# Fitting a nanobody to a FeoA-like protein

How can a binder grip a surface where greasy side chains lie among charges and exposed backbone? This site on a bacterial ferrous iron transporter FeoA-like domain-containing protein combines a helix bearing leucines and arginines with glycine-containing loops and a strand. A nanobody must cover the nonpolar parts without leaving buried polar groups short of partners.

Target sequence: MASLSQLQVGQSARVDAIAGDTTLGQRLMALGLLPGTQLSVIRVAPLGDPITIETHGGQLSLRRADAQHVTVTVDPAQ

Starting nanobody: QVQLVESGGGLVQAGGSLRLSCAASGAISGFYTMTWFRQAPGKEREFVAAVFIRTGGTTYLPSVKGRFTISRDNAKNTVYLQMSSLKPEDTAVYYCGGVDASGGISVDSYFYWGQGTQVTVSS

Predicted complex (target, then binder):
């Protein structure tokens, strides 16, 4: 079990859970981050923050402080 | 400023169907997602479904997957929730939400919420 904030560019994962307060959780789910969602990290800004992920609905950027609340199962390397 | 107005709620017997509508006061093409949440008495608001406006992709709460269908009509600036095989556990106020797509998409994006529509499923 890993945190989304720990993923590197090119890694993909499936969301397991979203921790944190109700407000952040609702916002993340409204952005399409739910248990079962497949995602990949497509970009990390030069200073290491924010990260940009891609889901089936599009791209979104997250600060690592917010991404640390998203628990994922990382897909095997190919 | 965009307003979201839900309609279509009501009383229905278990096993029945309802179609909820969420009418936006402006173009929904400017949204990243539109969503349905619900809140039962004494419980926290719970995610139900989302549609990604640009792609049409959908995501569902596992307990409603296969029974509920979210859809959008960009020309009418409206999002729908078709609910079938309704259960008493689906009883809640259903809220429409929308995430503004202007600027970068993040947790800091502006979120719109409607006032809610009551759905009651009798046994």

All structures and binding outcomes here are predicted by computation, and none is measured. Each variant is built from and compared with the parent, the best design so far. Numbering is sequential along each chain, not by an antibody scheme, and residues are the binder's unless marked as the target's.

## T33->K/S109->A

What follows when two hydroxyl residues become lysine and alanine?

Result: The pair is predicted to diminish binding greatly. In the parent, T33 hydrogen-bonds to the backbone of target A30, and S109 has a backbone hydrogen bond with target R27. The variant cannot be placed reliably, so the fate of these bonds is unknown.

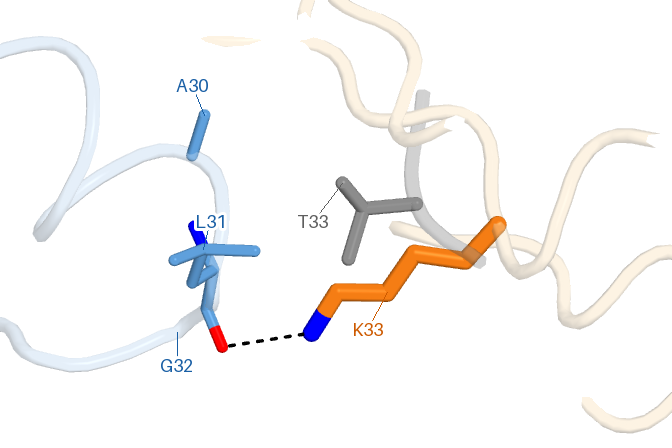
T33->K beside target A30, L31 and G32, with the old side chain gray, the new one orange and the target's residues blue. Each close-up shows one of several predicted models, with close polar atoms joined by dashes; the discussion ignores those that don't recur across predictions.

## T33->D/G57->L/F111->S

How does the site receive an added acid, an added leucine and one ring fewer?

Result: This is expected to hurt badly, and no dependable binding geometry emerges. Serine probably cannot cover target R27, A30 and L31 as F111 does, but the other substitutions may share the blame.

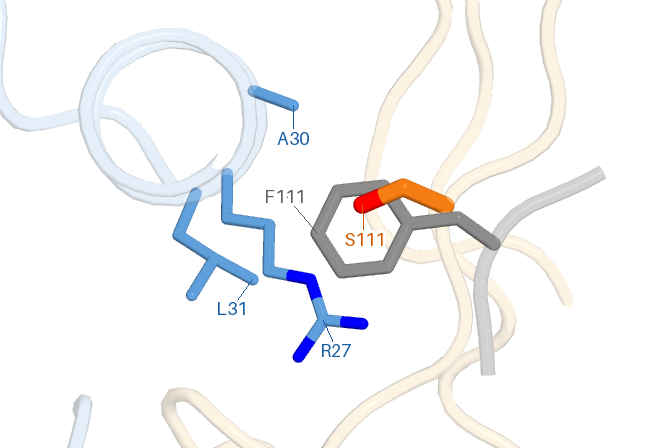
F111->S beside target R27, A30 and L31.

## F52->L/D108->N/S109->V

What if CDR2 trades a ring for leucine while CDR3 becomes less polar?

Result: The variant is far inferior by the score. The parent's F52 rests against target G32, H56 and G57, and D108 forms a salt bridge with target R63. Neutral asparagine cannot keep that charge pairing, though the variant's placement is too uncertain to identify a cause.

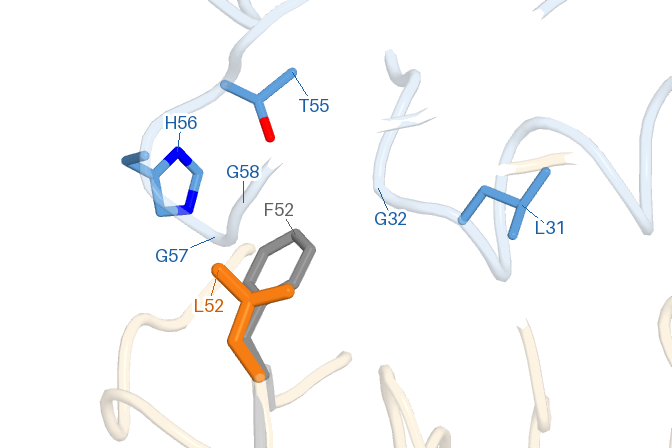
F52->L, overlaid on the parent's pose, near target G32, H56 and G57.

## T33->L/V107->F

Do larger hydrophobic side chains suit these positions?

Result: The modelled interaction gets weaker. F107 keeps valine's contacts and extends to target S61, L62 and D66. L33 meets target L31 and G32 but gives up the hydrogen bond to target A30, while Y32, T35 and F52 each lose packing. These losses may outweigh the gains.

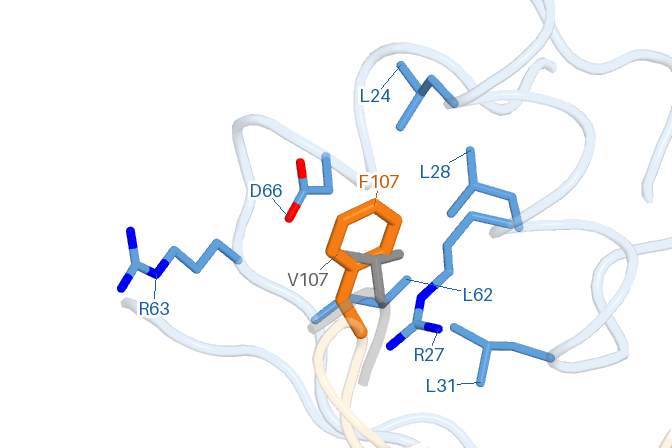
V107->F among target L24, R27, L28, L62 and D66.

## F52->T/T58->S/F111->Y

What happens when hydroxyl residues replace two phenylalanines and T58 shortens?

Result: The combination is predicted to be deleterious, with no trustworthy model of the complex. Since T58 has no steady target partner in the parent, disturbed packing at 52 or 111 is the likelier explanation.

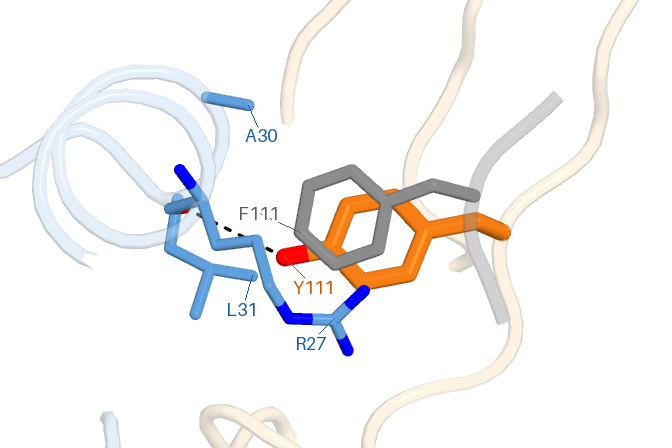
F111->Y beside target R27, A30 and L31.

## V99->K/D108->S

How does a more positive CDR3 fare?

Result: It is expected to hurt. K99 keeps valine's contact with target L31 but leaves target A30, and S108 cannot form the salt bridge to target R63. Backbone hydrogen bonds from I105 to target S61 and from S109 to target R27 also disappear. Extra positive charge may sit poorly near the target's arginines.

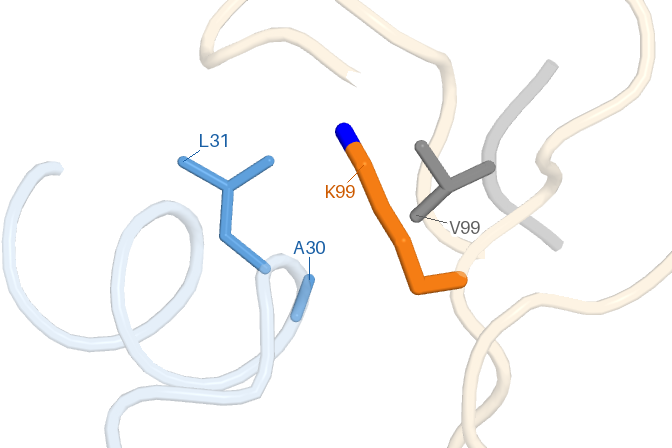
V99->K beside target A30 and L31.

## G57->R/V107->L/Y110->E

What comes of two new charges and a longer aliphatic side chain?

Result: Together they are predicted to boost binding, and this variant becomes the parent. Where valine packs against target L24 and L28, L107 also reaches target R27, L31, L62 and D66, suggesting a fuller fit beside the helix. R57 leans on target H56, W113 meets target Q26, and E110 has no steady partner. Backbone hydrogen bonds to target R27 are lost, and no substitution can be credited alone.

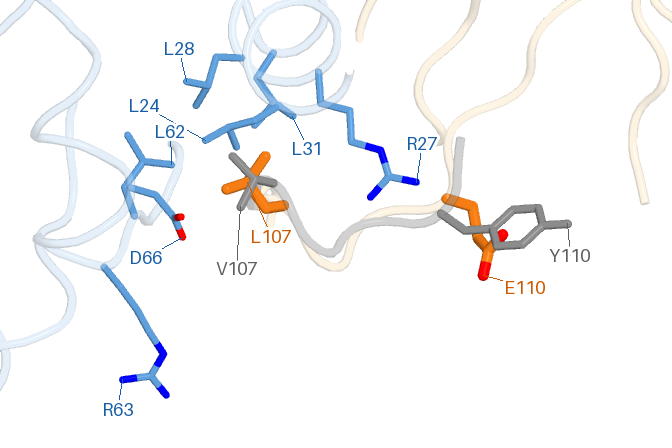
V107->L/Y110->E with target L24, R27, L28, L31, L62 and D66.

## Y32->R/T35->I/F52->L

Can arginine and leucine stand in for two aromatics, alongside isoleucine at 35?

Result: The modelled interaction gets much weaker. R32 exchanges tyrosine's packing against target L31 and G57 for hydrogen bonds to the backbone of target G57, G58 and Q59. I35 reaches target M29, while L52 loses target G32. The new bonds may not repay the lost aromatic surface, since polar groups must shed water to form them.

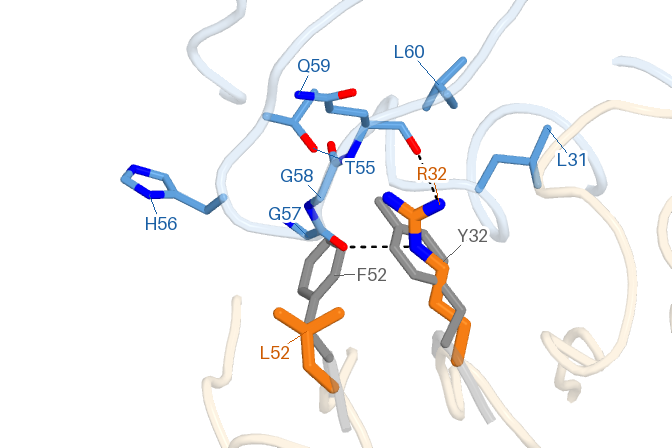
Y32->R/F52->L near target L31, H56, G57, G58 and Q59.

## F52->N/R57->T

How do smaller polar residues perform in CDR2?

Result: They are predicted to be strongly deleterious. N52 hydrogen-bonds to the backbone of target G57 but loses the ring's contacts with target G32 and H56. T57 still touches target H56, which points tentatively to position 52.

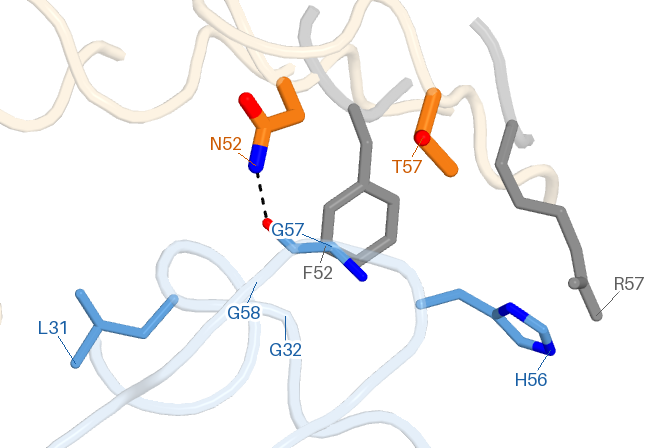
F52->N/R57->T near target G32, H56 and G57.

## R57->L/V99->I/S106->N

What is the effect of more aliphatic surface plus an amide?

Result: The variant is inferior by the score. L57 retains target H56, I99 adds target L31, and N106, like serine, only brushes the target. These contacts do not explain the decline.

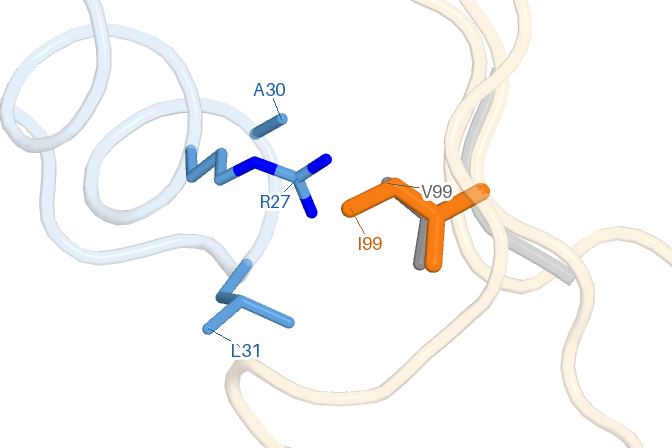
V99->I beside target R27, A30 and L31.

## A50->V/F111->W

What does extra bulk do at 50 and 111?

Result: It is predicted to diminish binding. V50 only grazes target L34. W111 gains target Q26 but loses phenylalanine's contact with target L31, and W113 no longer meets target Q26. The larger ring may displace its neighbour.

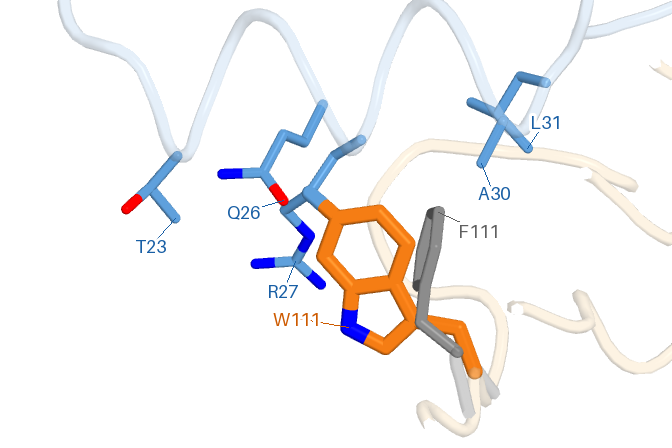
F111->W beside target Q26, R27, A30 and L31.

## T33->S/V99->I

Does it matter if one side chain loses a carbon and another gains one?

Result: The exchange is expected to hurt. S33 preserves the hydrogen bond to target A30, and I99 again adds target L31, so the contacts offer no clear cause. Touching more residues does not guarantee a better prediction.

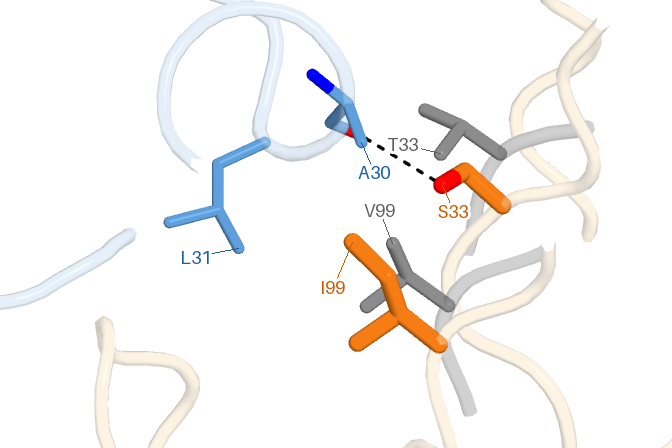
T33->S/V99->I beside target A30 and L31.

## F52->K/S106->L

What if lysine replaces the CDR2 ring and leucine enters CDR3?

Result: Predicted binding falls sharply, and the binder's position becomes uncertain. Flexible, charged lysine is plausibly a poor replacement for a flat ring against target G32 and G57. The effect of L106 cannot be separated.

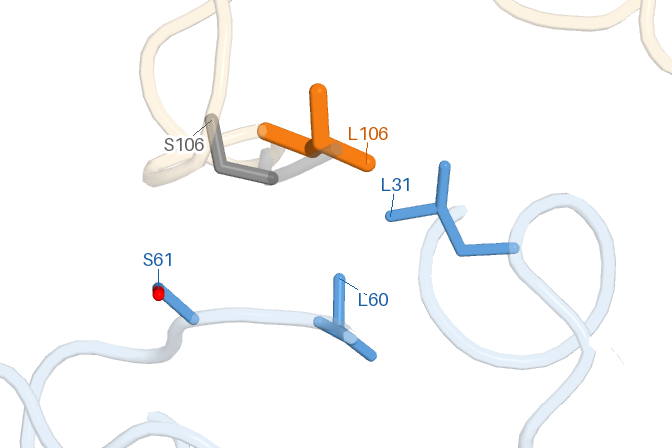
S106->L near target L31, L60 and S61.

## R57->A/S106->T/L107->V

How do shorter side chains at 57 and 107 combine with threonine at 106?

Result: The modelled interaction weakens. V107 regains a backbone hydrogen bond to target R27 but falls short of target L31, L62 and D66. A57 scarcely reaches target H56, and T106 remains marginal. This supports a role for side-chain reach at 57, 107 or both.

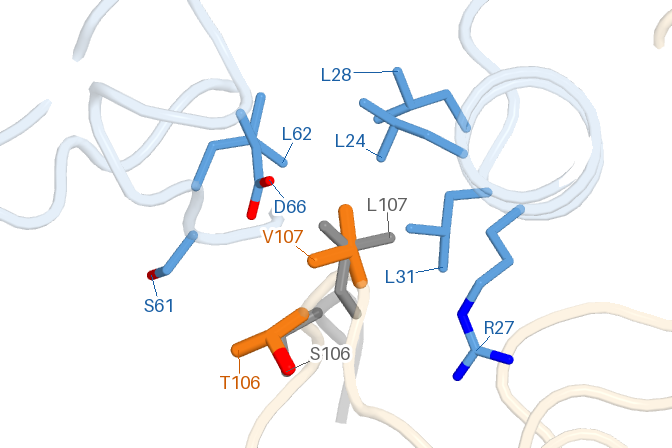
S106->T/L107->V near target L24, L28, L31, S61 and L62.

## Y32->W/A50->V

What happens with tryptophan in CDR1 and valine at 50?

Result: The pair is predicted to be beneficial and is carried forward as the parent. Whereas tyrosine touches target L31 and G57, W32 spans target L31, H56, G58 and L60 and hydrogen-bonds to the backbone of target L31. S106 gains target S61, though R57 and F52 lose some packing. With V50 only skimming target L34, the broad indole is the likelier contributor, although it is not tested alone.

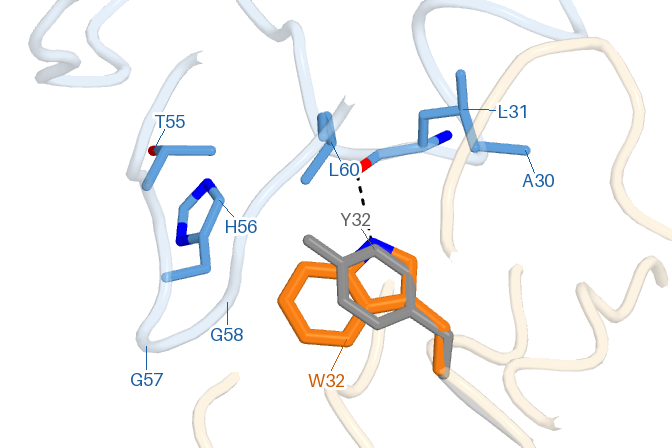
Y32->W among target L31, H56, G58 and L60.

## F52->R/S109->A

Can arginine's flat guanidinium group replace a ring, with alanine at 109?

Result: This is expected to hurt severely. R52 loses the packing against target G32 and H56, and W32 parts from target H56 and L60, suggesting that F52 helps seat the tryptophan. A109 gives up only a faint contact with target R27.

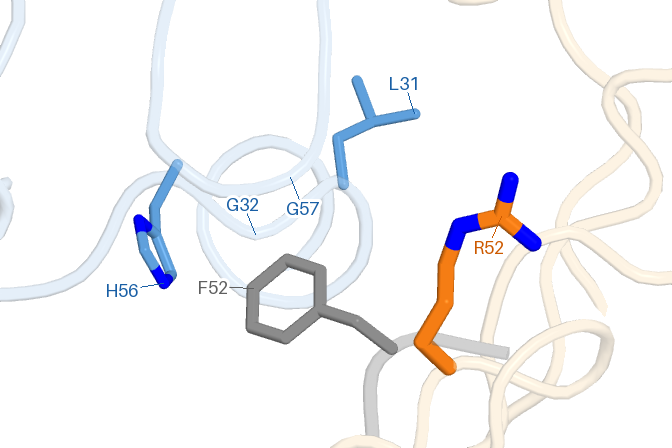
F52->R near target L31, G32, H56 and G57.

## W32->Y/F52->Q/S106->V

What follows from restoring tyrosine alongside glutamine at 52 and valine at 106?

Result: By the score, the variant is greatly inferior. Y32 lacks tryptophan's hydrogen bond and covers less, while Q52 hardly engages the target. V106 packs against target L31 and L60 and bonds to the backbone of target S61, but I105 loses its own hold on that strand, so the gain looks partly like a transfer.

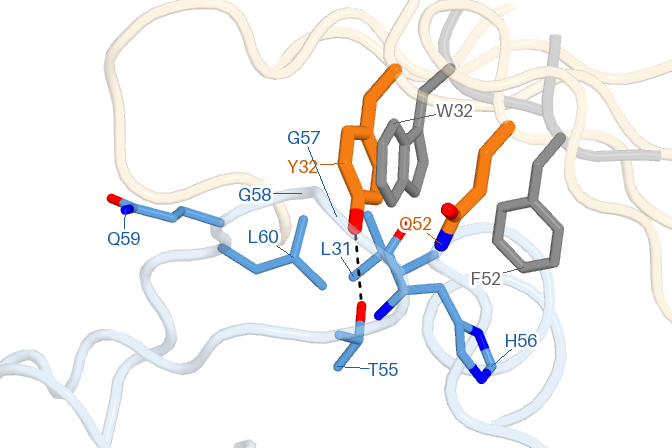
W32->Y/F52->Q near target L31, H56, G58 and L60.

## G30->F/F52->R/A101->P

How does arginine at 52 fare with a new ring in CDR1 and proline in CDR3?

Result: The set is predicted to diminish binding greatly. Positions 30 and 101 have no steady target contact before or after. R52 keeps target H56 but loses target G32, and W32 again leaves target H56 and L60, consistent with the two rings working together.

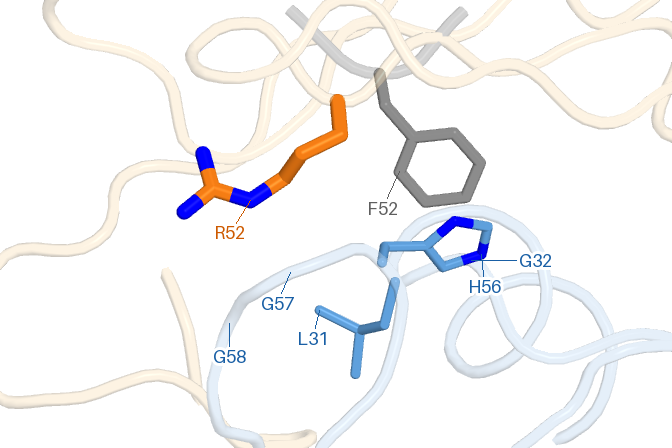
F52->R near target G32, H56, G57 and G58.

## What this target wants from a binder

The best design carries Y32->W/A50->V/G57->R/V107->L/Y110->E. It is far superior to the start by the score, and its interface is predicted with moderate confidence.

Final nanobody: QVQLVESGGGLVQAGGSLRLSCAASGAISGFWTMTWFRQAPGKEREFVAVVFIRTGRTTYLPSVKGRFTISRDNAKNTVYLQMSSLKPEDTAVYYCGGVDASGGISLDSEFYWGQGTQVTVSS

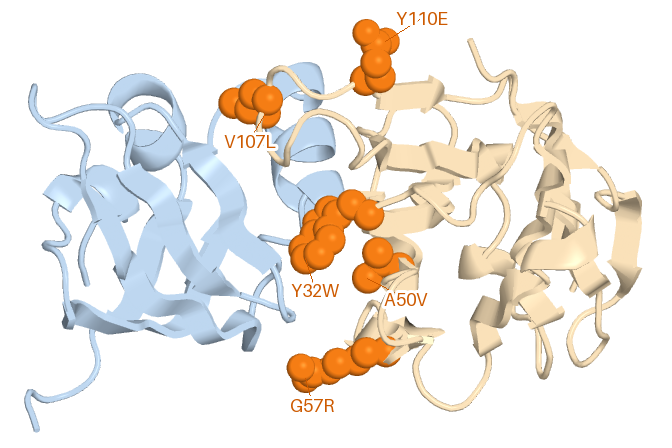
The final complex, with the target pale blue, the binder pale orange and side chains that differ from the start as orange spheres.

The predictions favor broad nonpolar coverage around target L31: tryptophan at 32 and phenylalanine at 52 against the glycine-containing loops, with leucine at 107 and phenylalanine at 111 along the helix. Framework F37 and F47 extend this cover over target M29. T33 and I105 supply hydrogen bonds to the backbone of target A30 and S61, respectively.

They disfavor replacing F52, since every variant that does so fares worse, whether the replacement is aliphatic, polar or charged. They also lean toward keeping threonine at 33, compact valine at 99 and an acid at 108, and against trading aromatic packing for hydrogen bonds. Because the substitutions always come in groups, each single-position preference remains an inference.